Designing a nanobody against the major cold shock protein

The target is the major cold shock protein: MVQGTVKWFNAEKGFGFIAQENGPDVFAHFSEIQSNSFKSLEEGQKVTFEVEQGQRGLQATNITKIG

The starting nanobody, numbered sequentially along its chain: QVQLVESGGGLVQAGGSLRLSCAASGFSISNSRSYWYRQAPGKEREWVAAIYGSDDSTRYADSVKGRFTISRDNAKNTVYLQMNSLKPEDTAVYYCNVASITADRDVSFYWGQGTQVTVSA

Modelled complex:
């Protein structure tokens, strides 16, 4: 479980990048956002997530908004 | 035609240095997120270093901090990994990974074929 801040998210295409304090920026896909209705993120939003190896490199999984 | 081509790997004794290159064609690295990964035999691929085209910031895995330096040359469209004070534990295939980002924030991901680094005791 890691905390990070959304660097940017393209709501139309459903992906973006999340900055970690101690690690690389990681790819974020809308399918990993834990939400009941709206699966999008906004620049500057704080999140928790896990970092996993994917076919595109490191990616965020189980993304939960903290605010 | 998009390509990433790694080079600069080889056999080196512990304590030595190598410089890896990742030459990109078909897109510009100037607004990309570039990463080096490595995979040792029998292990999962691990992230090593990153450099971001938007602000030139760099990040390193703890295992390589102070020994490895990622850099880029936009004129040559090439990302580098300078590896100093090499250890046998650094033995792996090193892969270049680039996330190419367009002005409208579409993203394409590219991998090179890898270059072998072997560090002998």
């Amino acid at each position: 479980m890691v905390q990070g801040t959304v660097k940017w998210f393209n709501a139309e295409k459903g992906f973006g990048f999340i900055a970690q304090e101690n690690g690389p920026d990681v790819f974020a896909h809308f399918s990993e956002i834990q939400s009941n209705s709206f699966k999008s993120l906004e620049e500057g939003q704080k999140v928790t997530f896990e970092v996993e190896q994917g076919q595109r490199g490191l990616q965020a999984t189980n993304i939960t908004k903290i605010g | 035609q998009v390509q990433l081509v790694e080079s600069g790997g080889g056999l080196v004794q512990a304590g030595g240095s190598l410089r890896l290159s990742c030459a990109a064609s078909g897109f510009s690295i100037s607004n990309s997120r570039s990463y080096w990964y490595r995979q040792a035999p029998g292990k999962e691929r691990e992230w090593v270093a990153a450099i971001y085209g938007s602000d030139d910031s760099t990040r390193y895995a703890d295992s390589v901090k102070g020994r490895f330096t990622i850099s880029r040359d936009n004129a040559k469209n090439t990302v580098y990994l300078q590896m100093n004070s090499l250890k046998p534990e650094d033995t792996a295939v090193y892969y270049c990974n680039v996330a190419s980002i367009t002005a409208d924030r579409d993203v394409s991901f590219y991998w090179g074929q890898g270059t072998q680094v072997t560090v002998s005791a």

Every structure and binding effect described here is a computed prediction rather than a measurement.

Q: What does R33Y+R105T+V107I do to the starting nanobody?

A: Predicted binding is improved, and this mutant becomes the best design so far. In CDR1, Arg33 forms a salt bridge with target Asp25 but sits near the equally positive target Lys7. Tyrosine removes that charge, stays against target Phe17 and Asp25, and adds a hydrogen bond to target Trp8. In CDR3, Thr105 gives up a backbone hydrogen bond to target Asn10 but nestles among the target's Trp8, Asn10, Lys13 and Phe15. Binder Ile107 keeps valine's contacts with target Phe15 and Phe17 and exchanges Trp8 for Phe27. Uncharged side chains plausibly suit this aromatic surface, although no single replacement can take the credit.

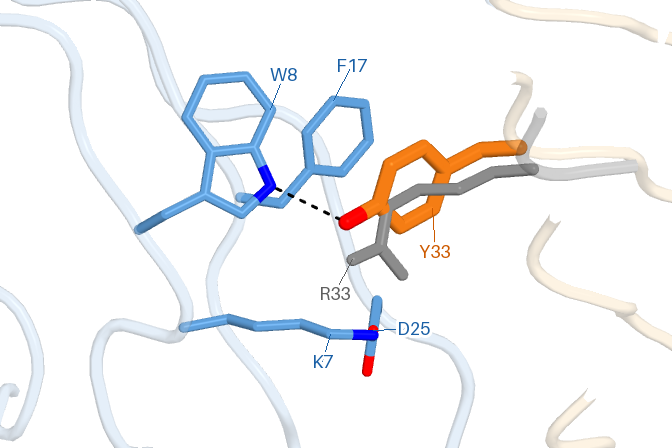
R33Y beside target Lys7, Trp8, Phe17 and Asp25, with the old side chain gray, the new one orange and target residues blue. In every panel, a dashed line is a polar contact in that particular model; the text counts only contacts that most of the models share.

Q: How does I107F+F109M fare in CDR3?

A: It ranks far lower and is dropped. Binder Ile107 rests against target Phe15, Phe17 and Phe27, and binder Phe109 against target Phe27 and Arg56. The mutant cannot be placed reliably, so its contacts are unknown. Both replacements are hydrophobic, which suggests that shape matters here as well as greasiness.

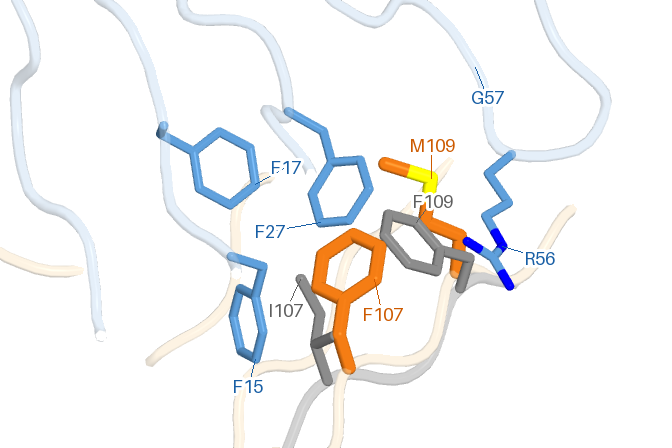
I107F+F109M laid onto the earlier design's pose, with target Phe15, Phe17, Phe27 and Arg56.

Q: What about Y35A+F109W, which shrinks one aromatic side chain and enlarges another?

A: Predicted binding is greatly reduced, so neither is kept. Binder Tyr35 lies against target Pro24 and hydrogen-bonds to the backbone of target Asp25, a bond that alanine's side chain cannot make. Tryptophan may also be too large for the site of binder Phe109. No trustworthy complex emerges, and either replacement could be responsible.

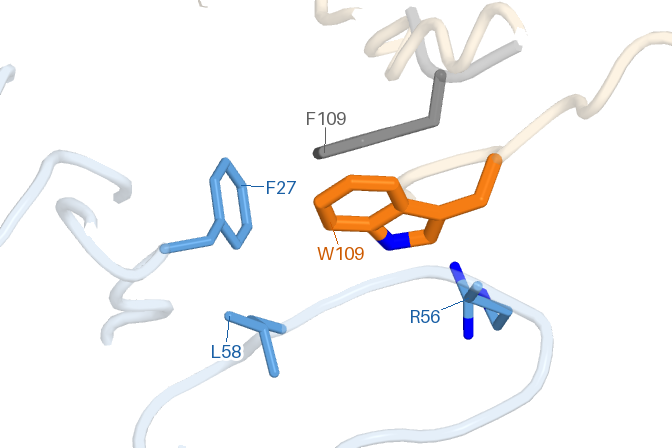
F109W with target Phe27, Arg56 and Leu58.

Q: Y33R+D104N restores the original arginine and neutralizes a CDR3 aspartate. What follows?

A: The pair is predicted to be very damaging and is discarded. Binder Arg33 regains its salt bridge with target Asp25, but loses tyrosine's hydrogen bond to target Trp8 and again approaches target Lys7. Binder Asp104 only grazes target Lys13, and asparagine makes no lasting contact, so position 33 is the likelier cause. A salt bridge may be poor value when a like charge sits next door.

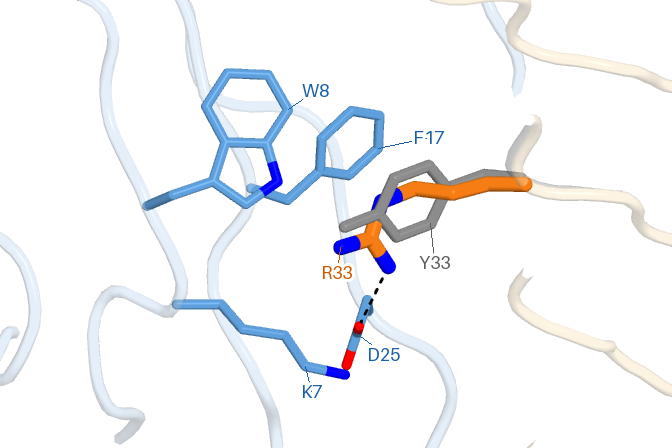
Y33R with target Lys7, Trp8, Phe17 and Asp25.

Q: What is the effect of A50R+I107P?

A: This mutant ranks far below the best design so far and yields no dependable binding geometry. Binder Ala50 just brushes target Pro24, where a long arginine might not fit. Proline constrains the backbone and could disturb the fit of binder position 107 against the target's phenylalanines.

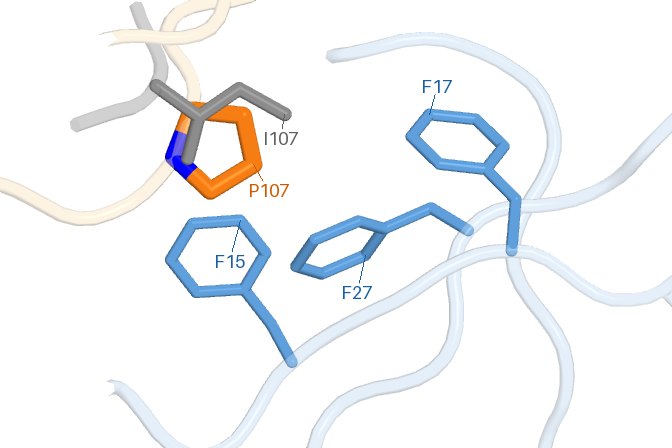
I107P with target Phe15, Phe17 and Phe27.

Q: Where does D55G+R59K+A103V leave the design?

A: Predicted binding is essentially unchanged, and the mutant is not carried forward. In CDR2, Arg59 only skims target Gln20 and Gly23, whereas lysine hydrogen-bonds to the backbone of both. Binder positions 55 and 103 have no persistent target contact before or after. The new bonds bring no net gain in this combination.

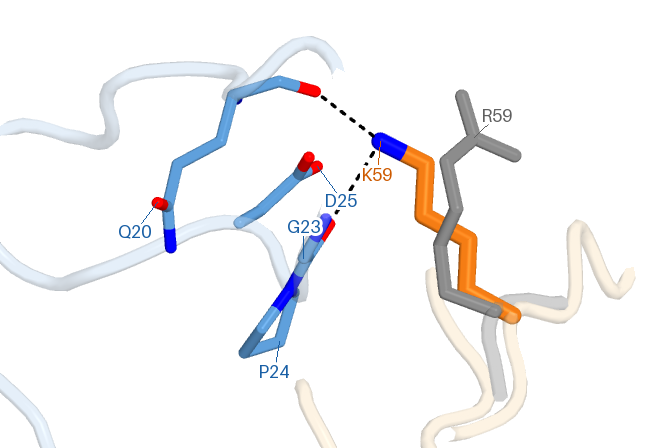
R59K with target Gln20, Gly23, Pro24 and Asp25.

Q: What happens with Y33D+Y52L+A103P?

A: It is predicted to weaken binding severely and is set aside, with no reliable complex to inspect. The replacements remove binder Tyr33, with its hydrogen bond to target Trp8, and binder Tyr52, which leans on target Asp25 and bonds to its backbone. An aspartate at binder position 33 might also repel Asp25, but the three effects cannot be separated.

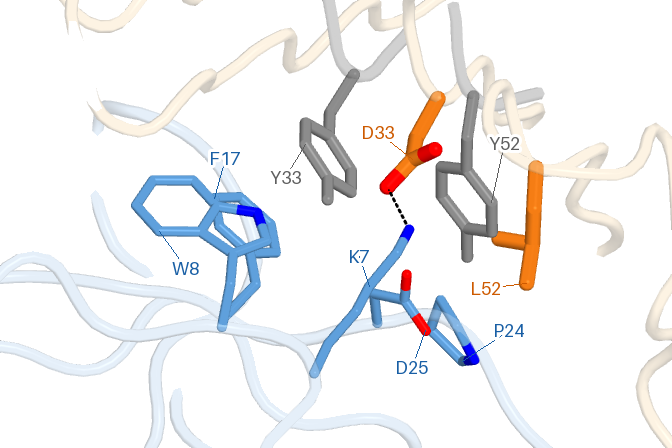
Y33D+Y52L with target Lys7, Trp8, Phe17 and Asp25.

Q: How does the CDR2 pair G53P+R59K compare?

A: It ranks higher and becomes the best design so far. Binder Lys59 again turns arginine's glancing contact into hydrogen bonds with the backbone of target Gln20 and Gly23, while binder Tyr33 slips away from target Asp25. Neither glycine nor proline at binder position 53 holds a target contact. Proline may stiffen the loop helpfully, but the two mutants containing R59K differ in too many ways to show that.

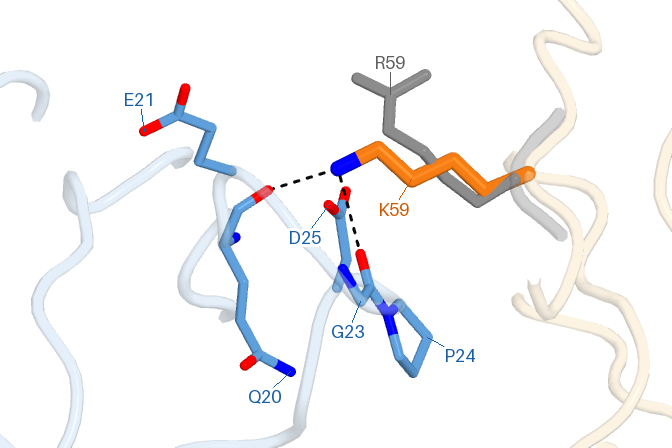
R59K with target Gln20, Glu21, Gly23 and Pro24.

Q: On this background, what does I107F+F109V do?

A: Predicted binding is sharply reduced, and the mutant, whose placement is uncertain, is rejected. In effect it moves an aromatic ring from binder position 109 to 107. That could crowd target Phe15 and Phe17 while leaving a gap beside target Phe27 and Arg56.

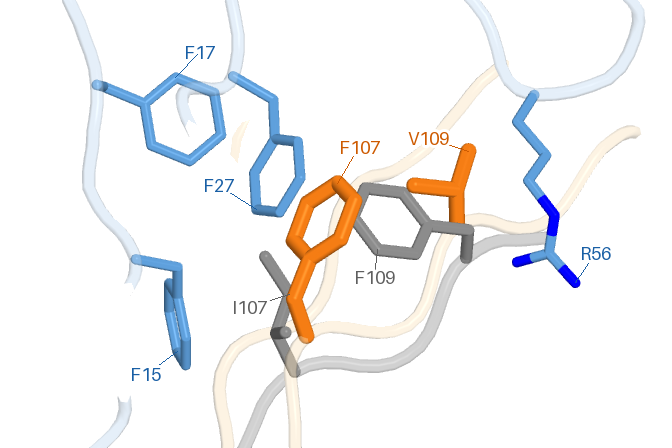
I107F+F109V with target Phe15, Phe17, Phe27 and Arg56.

Q: What comes of Y52D+S54G?

A: The pair is predicted to be tolerated, ranking about level, and is not adopted. Binder Asp52 trades tyrosine's contacts with target Asp25 for a salt bridge with target Lys7, while bringing its negative charge close to Asp25. These effects may roughly cancel. Binder position 54 makes no lasting contact either way. Elsewhere, binder Tyr33 regains target Asp25, and binder Trp111 meets target Arg56.

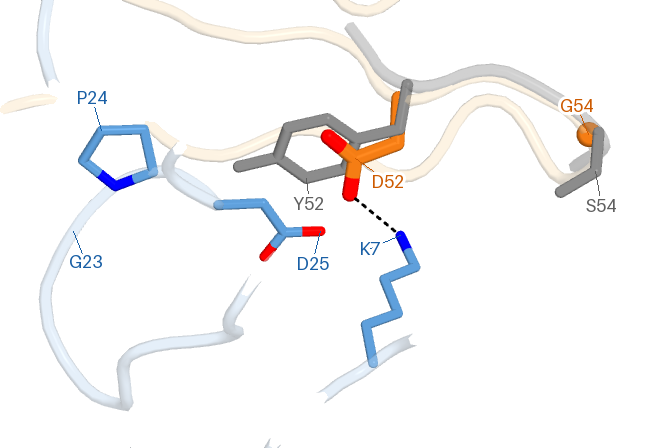
Y52D+S54G with target Lys7, Gly23, Pro24 and Asp25.

Q: And if the pair is Y52D+D55G?

A: This combination is predicted to strengthen binding, and it becomes the best design so far. Binder Asp52 makes the same trade, while position 55 still holds no target contact. The binder's Tyr33, Ala50 and Lys59 gain contacts with target Asp25, Pro24 and Gly23, respectively. Removing binder Asp55 offsets the added negative charge, which may help near an acidic stretch of the target. Each replacement has also appeared in a neutral mutant, so the benefit seems to depend on context.

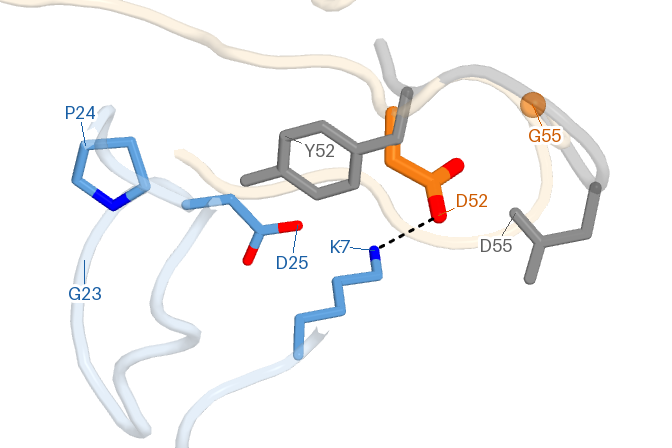
Y52D+D55G with target Lys7, Gly23, Pro24 and Asp25.

Q: What if Y33R+I107V brings back two starting residues?

A: The mutant ranks far lower and is not kept. Binder Arg33 again exchanges the hydrogen bond to target Trp8 for a salt bridge with target Asp25 and proximity to target Lys7. Binder Asp52 also loses its bridge to Lys7. Binder Val107 touches target Trp8 instead of Phe27. Either reversion could contribute.

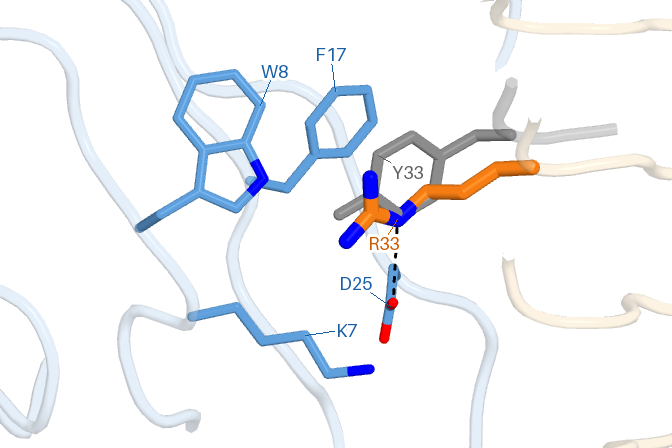
Y33R with target Lys7, Trp8, Phe17 and Asp25.

Q: How does the design respond to I101W+F109E?

A: Predicted binding is reduced by a wide margin, and the pair is dropped without a credible model of its contacts. Binder Ile101 sits against target Trp8, where tryptophan may be too bulky. Glutamate at binder position 109 could in principle pair with target Arg56, but it removes the ring that meets target Phe27.

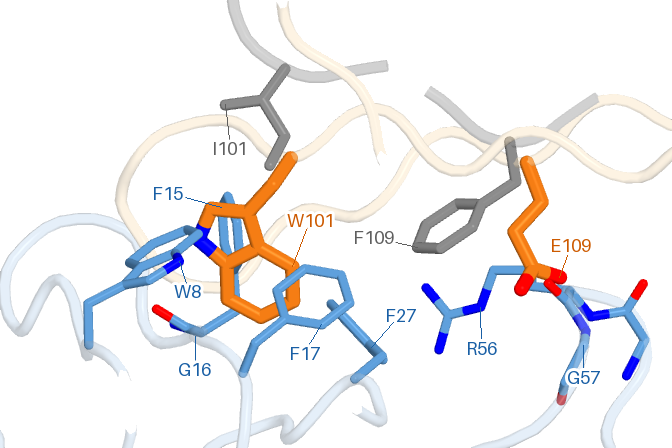
I101W+F109E laid onto the earlier design's pose, with target Trp8, Phe15, Phe17, Phe27 and Arg56.

Q: What is the result of Y35R+T105W?

A: It is predicted to be highly damaging, so the best design so far stands. Binder Arg35 keeps the hydrogen bond to the backbone of target Asp25 but loses tyrosine's contact with target Pro24, which binder Lys59 also loses. Binder Trp105 still meets target Trp8, Asn10 and Lys13, but no longer Phe15. A larger side chain does not necessarily reach more of the target.

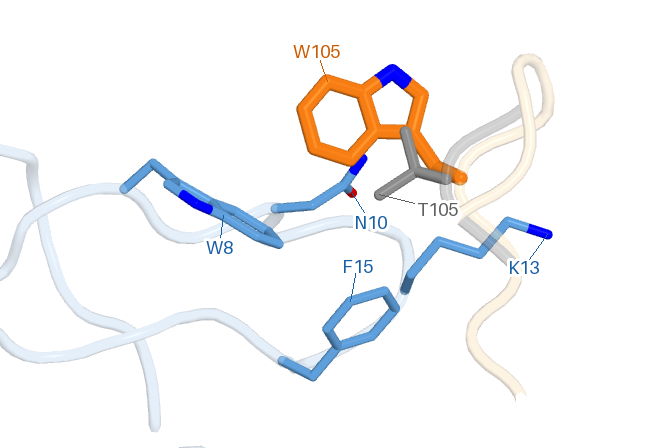
T105W with target Trp8, Asn10, Lys13 and Phe15.

Q: Where does Y35K+A50Y+D52Q rank?

A: It ranks far lower and is abandoned, with its binding mode unresolved. Binder Tyr35 and Ala50 both touch target Pro24, so a charge at one and a ring at the other may spoil that fit. Neutral glutamine also cannot reproduce the salt bridge from binder Asp52 to target Lys7.

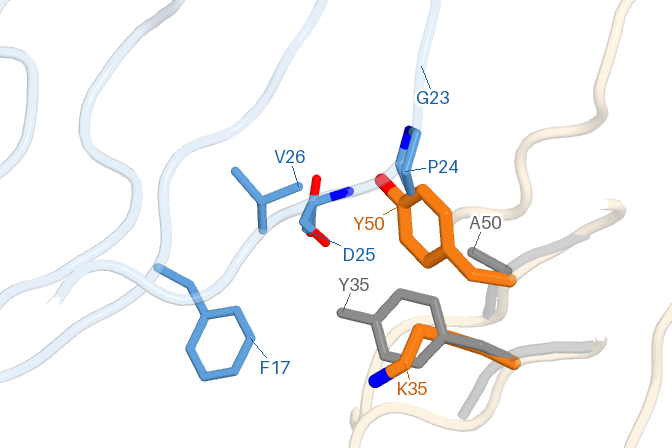
Y35K+A50Y laid onto the earlier design's pose, with target Phe17, Gly23, Pro24 and Asp25.

Q: What do the CDR3 replacements D104N+I107V do?

A: They are predicted to weaken binding and are not retained. Binder position 104 grazes target Lys13 as either residue. Binder Val107, one carbon smaller than isoleucine, keeps target Phe15 but loses Phe17 and Phe27, and binder Thr105 loses target Lys13 and Phe15. Looser packing over the aromatic patch is the likely explanation.

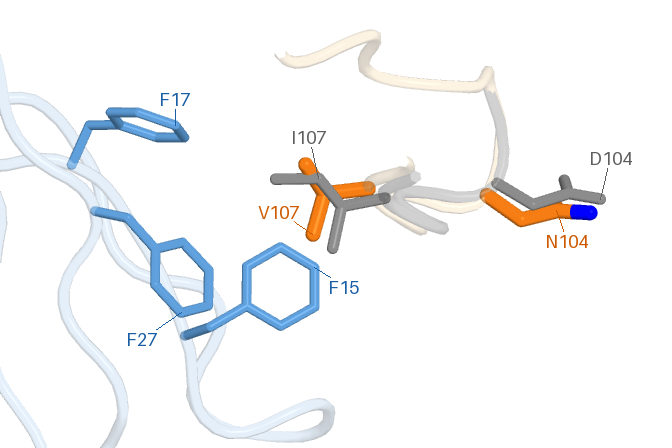
D104N+I107V with target Phe15, Phe17 and Phe27.

Q: How does Y33P+N97T turn out?

A: Predicted binding is much reduced, and this mutant, which finds no convincing placement, is discarded. Proline cannot supply the ring or hydroxyl that binder Tyr33 offers target Phe17 and Trp8. Binder Asn97 only lightly contacts target Arg56 and Gly57, though replacing it could affect the shape of CDR3.

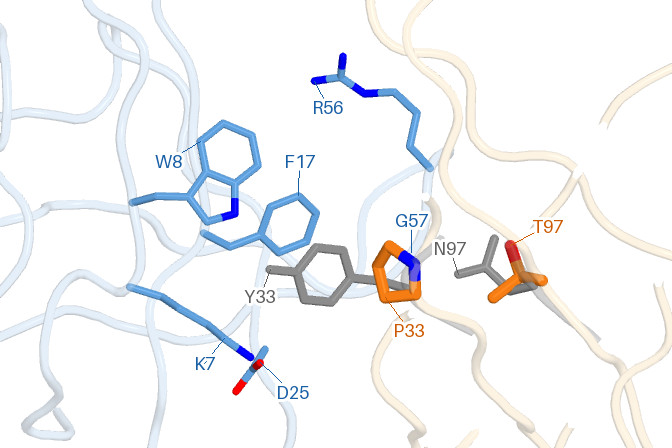
Y33P+N97T laid onto the earlier design's pose, with target Trp8, Phe17, Asp25, Arg56 and Gly57.

Q: What about Y35P+N97D?

A: It ranks far lower and is rejected, again without a reliable complex. Proline removes the side chain with which binder Tyr35 engages target Pro24 and Asp25, and it may distort the backbone. Any attraction between binder Asp97 and target Arg56 apparently fails to compensate.

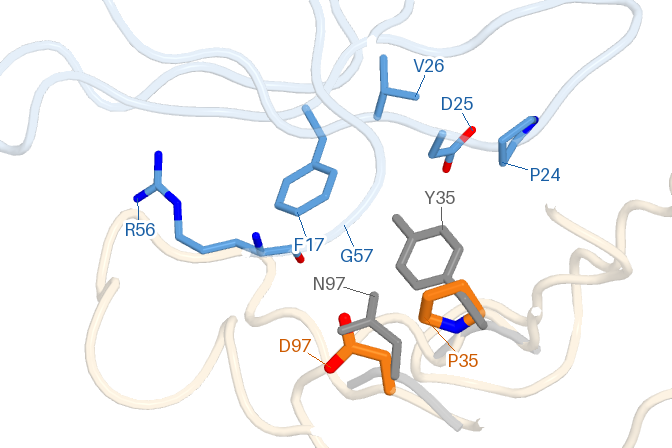
Y35P+N97D laid onto the earlier design's pose, with target Pro24, Asp25, Arg56 and Gly57.

The overall best design carries R33Y+Y52D+G53P+D55G+R59K+R105T+V107I. It ranks far higher than the starting nanobody, and its interface is predicted with confidence.

Its sequence is: QVQLVESGGGLVQAGGSLRLSCAASGFSISNSYSYWYRQAPGKEREWVAAIDPSGDSTKYADSVKGRFTISRDNAKNTVYLQMNSLKPEDTAVYYCNVASITADTDISFYWGQGTQVTVSA

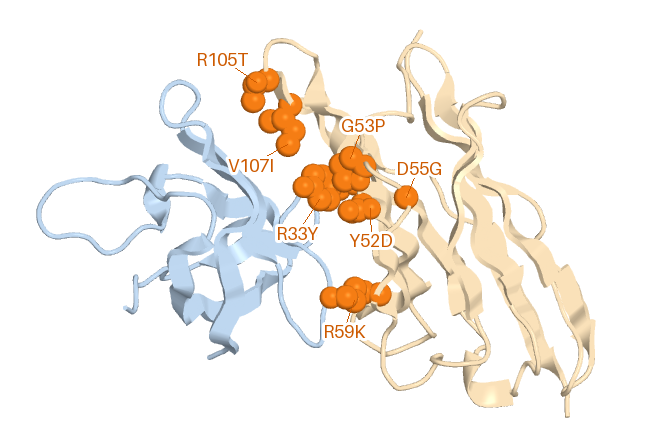
The final complex, with the target pale blue, the binder pale orange and side chains that differ from the start as orange spheres.

The predictions favor a binder that covers the target's Trp8, Phe15, Phe17 and Phe27 with uncharged, closely fitting side chains: a hydrogen-bonding tyrosine at 33, isoleucines at 101 and 107, a compact threonine at 105 and phenylalanine at 109. Around target Pro24, they favor binder Tyr35, a small Ala50, and Lys59 reaching the target backbone. Binder Asp52 pairs with target Lys7 and is favored in the company of Pro53 and Gly55. The unvaried binder Asp106 pairs with target Lys13, while the framework's Tyr37, Arg45, Trp47 and Trp111, also unvaried, hold the target stretch from Gln53 to Leu58.

Because replacements come in groups, the cautions are inferences. On the binder, the predictions argue against arginine at 33, losing either Tyr33 or Tyr35, proline at 33, 35 or 107, extra bulk at 50, 101 or 105, and reshaping Ile107 or Phe109, even with another hydrophobic residue.